The target is a putative toxin-antitoxin system toxin component, PIN family, from Candidatus Gottesmanbacteria.

Target sequence: MVVDTNVLIRALLKPDSSDGLVIRRAVEGKLDLFFSLKLITELKRTLTYKRIRKRAVTNDDVKIFLKTLLTFGNITSITEKINLCRDPDDNELLSIAVSIYKDSPVYLVTADKDLLVLKGKIEKVMIVTPQEFLRLRK

Starting nanobody, numbered sequentially like the target: QVKLEESGGGLVQAGGSLRLSCAASGRIGSYYVMGWFRQTPGKERELVAAILLVNGKTHYADSVKGRFTISRDNAKSTVYLQMNSLKPEDTAVYYCAAWNFLALPYYWGPGTQVTVSS

Folding the sequences together gives this model.
């Protein structure tokens, strides 16, 4: 499955939220989490900005989080590009999802309306909200 | 609350072997990572080995690949570090740790000393 960067950030900041539960449910259900190096680089950059608000998250927490994703996640090469969105980051998420497609649709978990309007329009990708994912994956 | 306790440390000659154990009291969910860090005086803790509990996927520091093996016994809530071909450079306090895929919460054991004599 592919997870929107904002869902990952919110999951780190509020692990007990629905965003955090998405990650927990996916890992417990043995779903592989897929990333690109570009996605991880942008995630690191964004979490550096959040350091100013570090009541919940320290620099060490960010390092451990990123290390865990790199070590136990799956870093994917982009073999098929999607350019359906204005935001390059949304296109990166779609491109990861289509690149890892095999024989069943790939989950893309997001709350971004620009991605959600594409529901049902990309056969290889099942675009869902965190709440929809939790309902479908017990 | 999870509590971790290491055992199996001690003094061993170079080329020897030790097996560290880390027993968890309390329940650790399958989405957790468990692993071993080591620390020498004046340096930061270094990740040595880790295992993702749900699927058994492992990770090793380059300095210990081929010599150390991490494993787990789900029924006993215990992880093991088999340390072979020990070198004086492996001398450190070894800490068991448990964390989840989102980093927090993070649990540490009190540490066990491993000393490798030349």
């Amino acid at each position: 499955m592919v997870v929107d960067t904002n869902v990952l950030i919110r999951a780190l900041l509020k692990p007990d939220s629905s965003d955090g539960l998405v990650i927990r449910r996916a890992v417990e259900g043995k779903l592989d989490l897929f990333f690109s190096l570009k996605l991880i680089t942008e995630l690191k950059r964004t979490l550096t900005y959040k350091r100013i608000r570090k009541r919940a998250v320290t620099n060490d927490d960010v390092k451990i989080f990123l290390k865990t994703l790199l070590t136990f996640g799956n870093i994917t090469s982009i073999t098929e590009k999607i350019n359906l969105c204005r935001d390059p980051d949304d296109n990166e998420l779609l491109s990861i999802a289509v690149s890892i497609y095999k024989d069943s649709p790939v989950y893309l978990v997001t709350a971004d309306k620009d991605l959600l309007v594409l529901k049902g329009k990309i056969e290889k990708v099942m675009i869902v909200t965190p709440q929809e994912f939790l309902r479908l994956r017990k | 609350q999870v509590k971790l306790e290491e055992s199996g440390g001690g003094l061993v000659q170079a080329g020897g072997s030790l097996r560290l154990s880390c027993a968890a009291s309390g329940r650790i969910g399958s989405y957790y990572v468990m692993g071993w860090f080591r620390q020498t005086p004046g340096k930061e803790r270094e990740l040595v080995a880790a295992i993702l509990l749900v699927n058994g996927k492992t990770h090793y520091a380059d300095s210990v690949k081929g010599r150390f093996t991490i494993s787990r016994d789900n029924a006993k809530s215990t992880v093991y570090l088999q340390m072979n071909s020990l070198k004086p450079e492996d001398t450190a306090v070894y800490y068991c740790a448990a964390w989840n895929f989102l980093a927090l919460p993070y649990y540490w054991g009190p540490g066990t000393q491993v000393t490798v004599s030349s």

Every structure and binding outcome here is computed, not measured by experiment.

## Trial 1: positions 51 and 52

Two changes arrive together in the binder's CDR2: I to L at position 51 and L to F at position 52. L52 rests against the target's F72, which I51 only grazes. The pair ranks far lower than the starting design, which remains the incumbent. The variant cannot be placed reliably on the target, so there are no contacts to interpret, and this trial cannot separate the two changes.

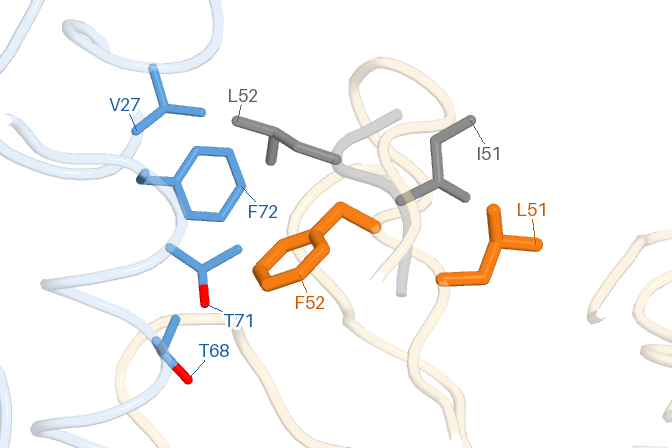
Binder changes I to L at position 51 and L to F at position 52, with old side chains gray, new ones orange, and target V27, T68, T71 and F72 blue. Each close-up shows one of several predicted models, with close polar atoms joined by dashes; the text counts only contacts that most of the models share.

## Trial 2: position 54

The change is V to W at position 54 in CDR2, where valine touches the target's V27, E28 and K30. The result is a large predicted loss, and valine stays. No dependable binding geometry emerges. Tryptophan may be too bulky for a spot that accommodates a small branched side chain.

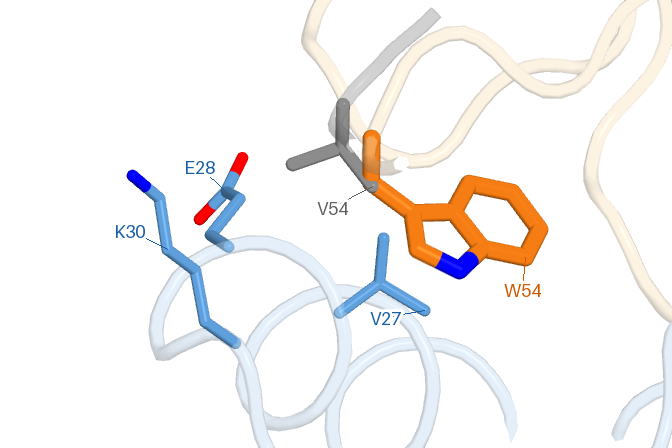
V to W at binder position 54, beside target V27, E28 and K30.

## Trial 3: position 57

This trial changes K to L at position 57, a CDR2 residue lying against the target's F72. The calculation strongly disfavors it, so lysine is kept. The modelled complex is too uncertain to show why. Lysine can lay its flexible carbon chain on a ring while keeping its charge in water, which a shorter, branched leucine may be unable to imitate.

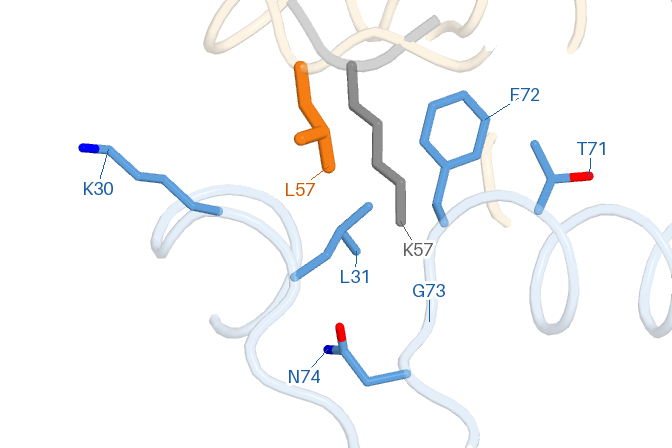
K to L at binder position 57, near target K30, T71, F72 and N74.

## Trial 4: position 52

Next is L to D at position 52, replacing a leucine that contacts the target's F72. It is predicted to diminish binding sharply, and the incumbent stands. Again there is no trustworthy placement. Aspartate is costly to strip of water and offers little nonpolar surface, so it probably makes a poor neighbor for that ring.

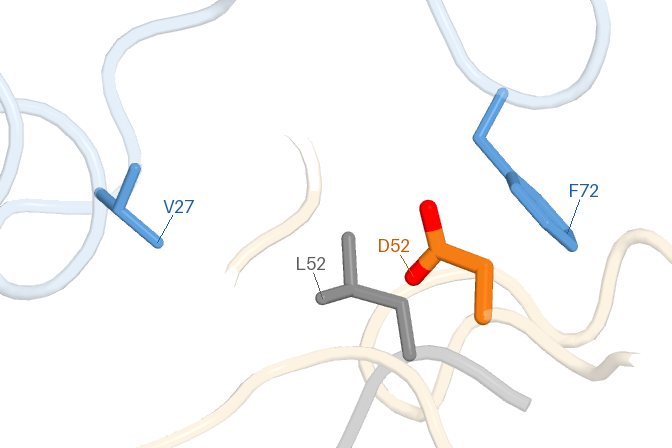
L to D at binder position 52, with target V27 and F72.

## Trial 5: positions 102 and 104

In CDR3, the changes are L to I at position 102 and L to R at position 104. L102 touches the target's A11, P15, G20 and I23, while L104 meets only D61. The pair is predicted to boost binding and becomes the incumbent.

I102 trades the target's G20 for F65. R104 forms a salt bridge with target D61, lies along L12 and P15, and hydrogen-bonds to the backbone of L12, L13 and A56. Arginine plausibly suits this spot because its long arm delivers hydrogen-bond donors and a positive charge that leucine lacks, although neither change is tested alone.

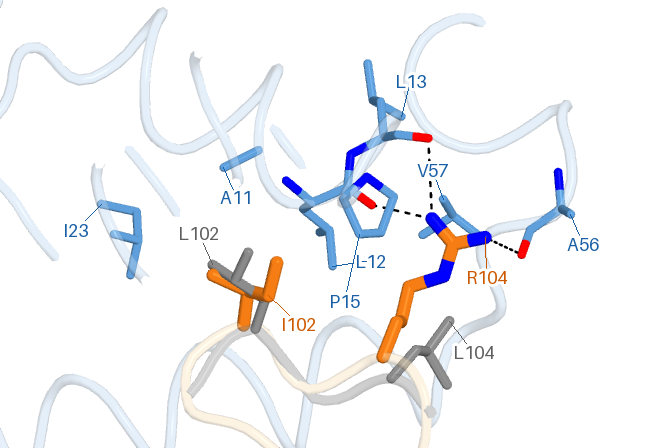
L to I at binder position 102 and L to R at position 104, among target A11, L12, L13, P15, I23 and A56.

## Trial 6: positions 33 and 106

V to Y at position 33 in CDR1 accompanies Y to L at position 106 in CDR3. V33 contacts the target's F72, and Y106 its I64. The ranking is essentially unchanged, and neither change is kept.

Y33 adds target T68, L106 adds D60, and framework E44 forms a salt bridge with target K63. However, the binder's L52 loses F72, Y31 loses R24 and V54 loses K30. The gains and losses may simply cancel.

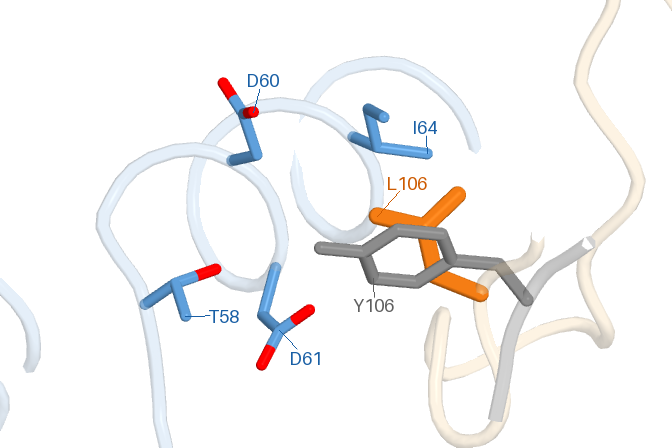
Y to L at binder position 106, near target D60, D61 and I64.

## Trial 7: positions 31 and 106

The changes are Y to L at position 31 in CDR1 and Y to I at position 106. Y31 lies across the target's R24, V27 and E28, and Y106 touches I64. This variant ranks lower and is dropped. Both replacements keep the same partners, and the binder's E44 again pairs with target K63, so the contacts do not explain the decline.

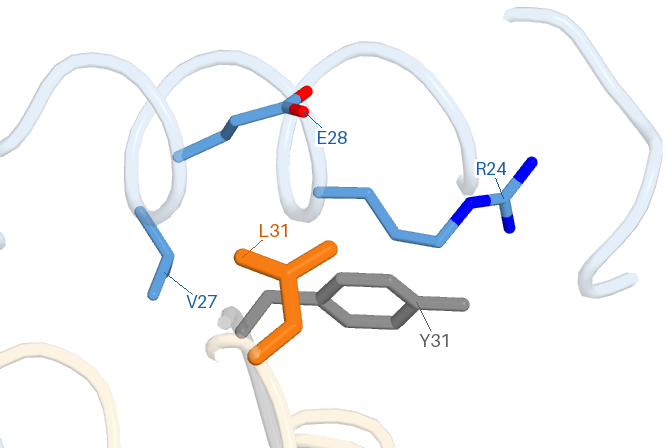
Y to L at binder position 31, against target R24, V27 and E28.

## Trial 8: positions 102 and 106

Here I to M at position 102 joins Y to D at position 106. I102 sits among the target's A11, P15, I23 and F65, with Y106 against I64. The combination is disfavored by the calculation, leaving the incumbent in place.

M102 gains target L12 but gives up P15 and F65, and D106 holds no lasting contact. Lost nonpolar contact could be responsible, as could a negative charge near the target's D60 and D61.

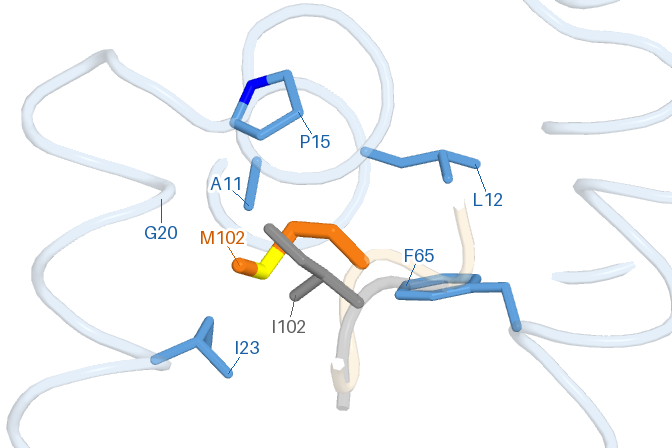
I to M at binder position 102, amid target A11, L12, P15, I23 and F65.

## Trial 9: positions 31 and 102

This trial pairs Y to S at position 31 with I to L at position 102, the starting residue there. Y31 covers the target's R24, V27 and E28, and I102 meets A11, P15, I23 and F65. Predicted binding stays about level, so the incumbent is retained.

S31 loses target R24, L102 swaps P15 for G20, and the binder's R104 loses its salt bridge as E44 gains one. Unless these effects offset each other, position 31 needs no ring and position 102 accepts either isomer.

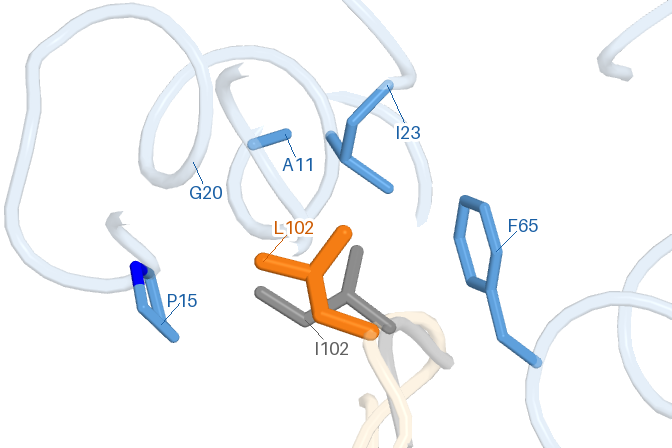
I to L at binder position 102, with target A11, P15, G20, I23 and F65.

## Trial 10: positions 31 and 104

Y to F at position 31 comes with R to P at position 104. Y31 contacts the target's R24, V27 and E28, while R104 bonds to D61 and the backbone of L12, L13 and A56. The outcome is a predicted loss, and both changes are discarded.

F31 keeps tyrosine's partners, but P104 merely touches target D61. Nearby, the binder's A103 exchanges I64 and F65 for P15, and F101 loses L69. Proline cannot donate hydrogen bonds and constrains the backbone, so it may both remove an anchor and reshape the loop.

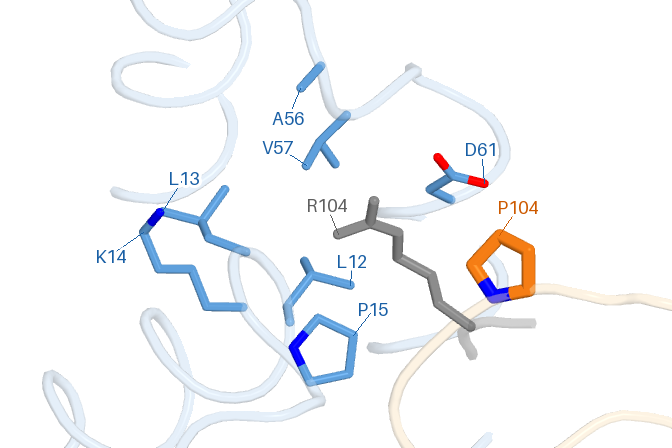
R to P at binder position 104, near target L12, L13, P15, A56 and D61.

## Trial 11: positions 31 and 33

Both changes fall in CDR1: Y to D at position 31 and V to I at position 33. Y31 rests on the target's R24, V27 and E28, and V33 on F72. The calculation favors the pair, which enters the incumbent alongside I102 and R104.

D31 keeps those neighbors and adds a salt bridge with target R24, though it also sits near the like-charged E28. The slightly larger I33 reaches T68 as well as F72. Charge pairing, fuller packing or both could account for the gain.

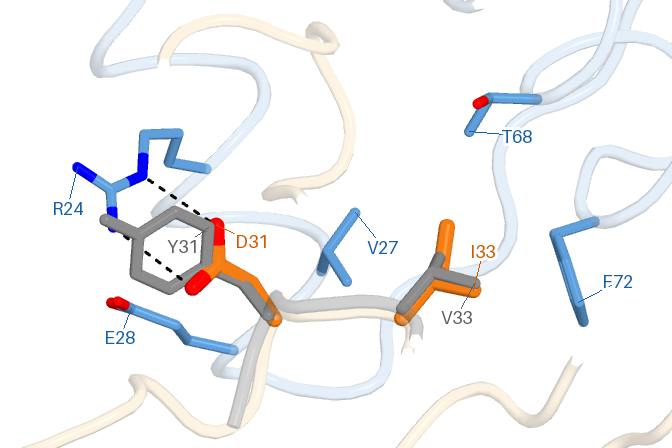
Y to D at binder position 31 and V to I at position 33, facing target R24, V27, E28, T68 and F72.

## Trial 12: positions 31 and 104

The changes are D to F at position 31 and R to M at position 104. In the incumbent, D31 pairs with the target's R24, and R104 hydrogen-bonds to the backbone of L12 and L13. The variant is predicted to diminish binding and is set aside.

F31 adds target I23 and M104 touches L12 and D61, but the salt bridge and backbone bonds disappear. The binder's F101 also loses I23 and L69. Nonpolar contact seems a poor substitute for these polar interactions, though the loss cannot be assigned to one position.

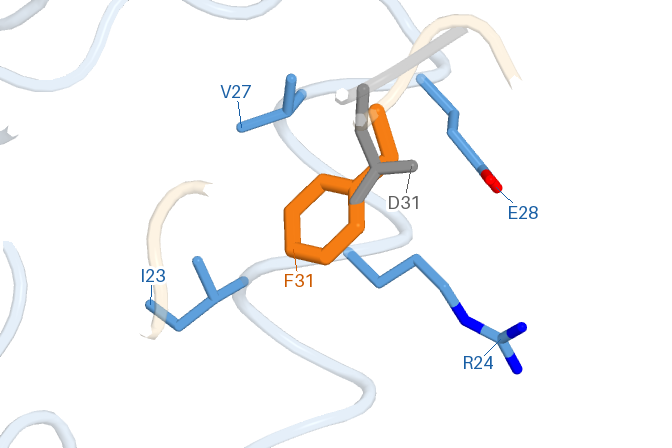
D to F at binder position 31, beside target I23, R24, V27 and E28.

## Trial 13: position 106

The single change is Y to H at position 106. In the current incumbent, tyrosine touches the target's I64 and D61 and hydrogen-bonds to the latter. Histidine brings a predicted gain and is carried forward.

H106 preserves the hydrogen bond and the I64 contact, while the binder's R104 regains contact with target D61. A smaller polar ring may leave arginine more room, and the L, I and D tried here earlier cannot donate that bond.

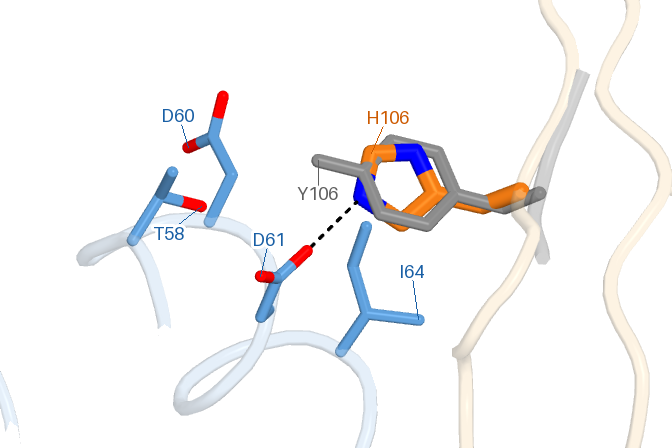
Y to H at binder position 106, near target D60, D61 and I64.

## Trial 14: positions 100 and 101

In CDR3, N to L at position 100 is combined with F to L at position 101. N100 just brushes the target's R24, whereas F101 nestles among I23, V27, L33, T68, L69 and F72. The pair ranks far lower and is not adopted.

L100 leans on target R24, but L101 retains only T68. Leucine probably cannot fill the hydrophobic site that the ring occupies, although the change at position 100 may contribute.

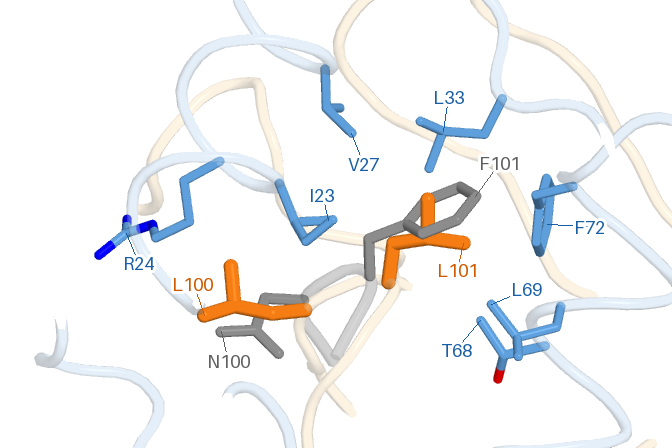
N to L at binder position 100 and F to L at position 101, with target I23, R24, V27, L33, T68, L69 and F72.

## Trial 15: position 52

L to F at position 52 returns, this time alone, replacing the leucine against the target's F72. The calculation strongly disfavors it, and leucine stays. As in trial 1, no reliable complex is obtained, suggesting that phenylalanine could explain that earlier loss by itself. With aspartate also disfavored, this position appears sensitive to both size and polarity.

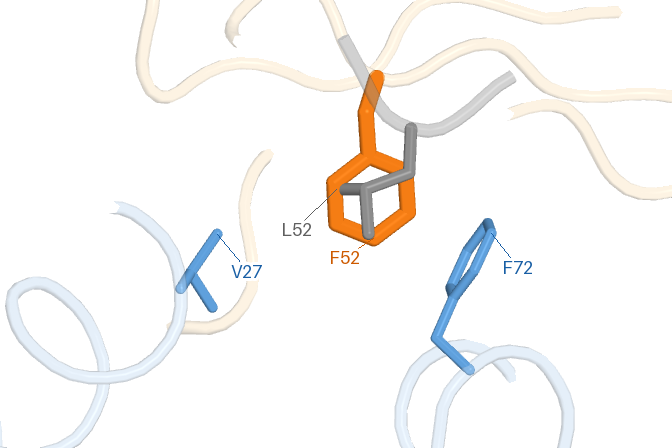
L to F at binder position 52, next to target V27 and F72.

## What the predictions favor

The best design comes from trial 13 and carries D31, I33, I102, R104 and H106. It ranks far higher than the start, with a confidently predicted interface.

Final sequence: QVKLEESGGGLVQAGGSLRLSCAASGRIGSDYIMGWFRQTPGKERELVAAILLVNGKTHYADSVKGRFTISRDNAKSTVYLQMNSLKPEDTAVYYCAAWNFIARPHYWGPGTQVTVSS

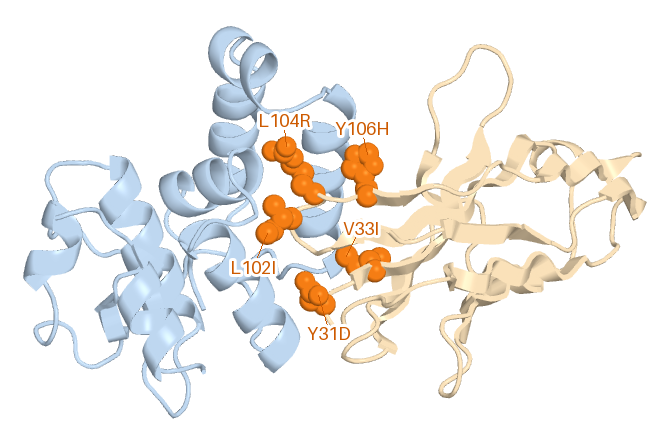
The whole final complex, with the target pale blue, the binder pale orange and side chains that differ from the start as orange spheres.

The predictions favor a hydrophobic center, with the binder's F101 filling the site between target I23, V27, L33, L69 and F72. Binder I33, A50, L52 and K57 surround F72, and isoleucine or leucine at position 102 covers target A11 and I23. The binder's W99, never varied, touches target I64 and hydrogen-bonds to T68.

Around that center, the calculation prefers matched polar groups: aspartate at binder position 31 facing target R24, arginine at 104 reaching D61 and the nearby backbone, and histidine at 106 bonding to D61. Of the retained changes, only histidine is tested alone.

The clearest things to avoid are in the binder's CDR2: phenylalanine or aspartate at 52, tryptophan at 54 and leucine at 57. Paired trials also argue against shrinking F101, giving up the hydrogen bonds of R104, or placing an acid at 106.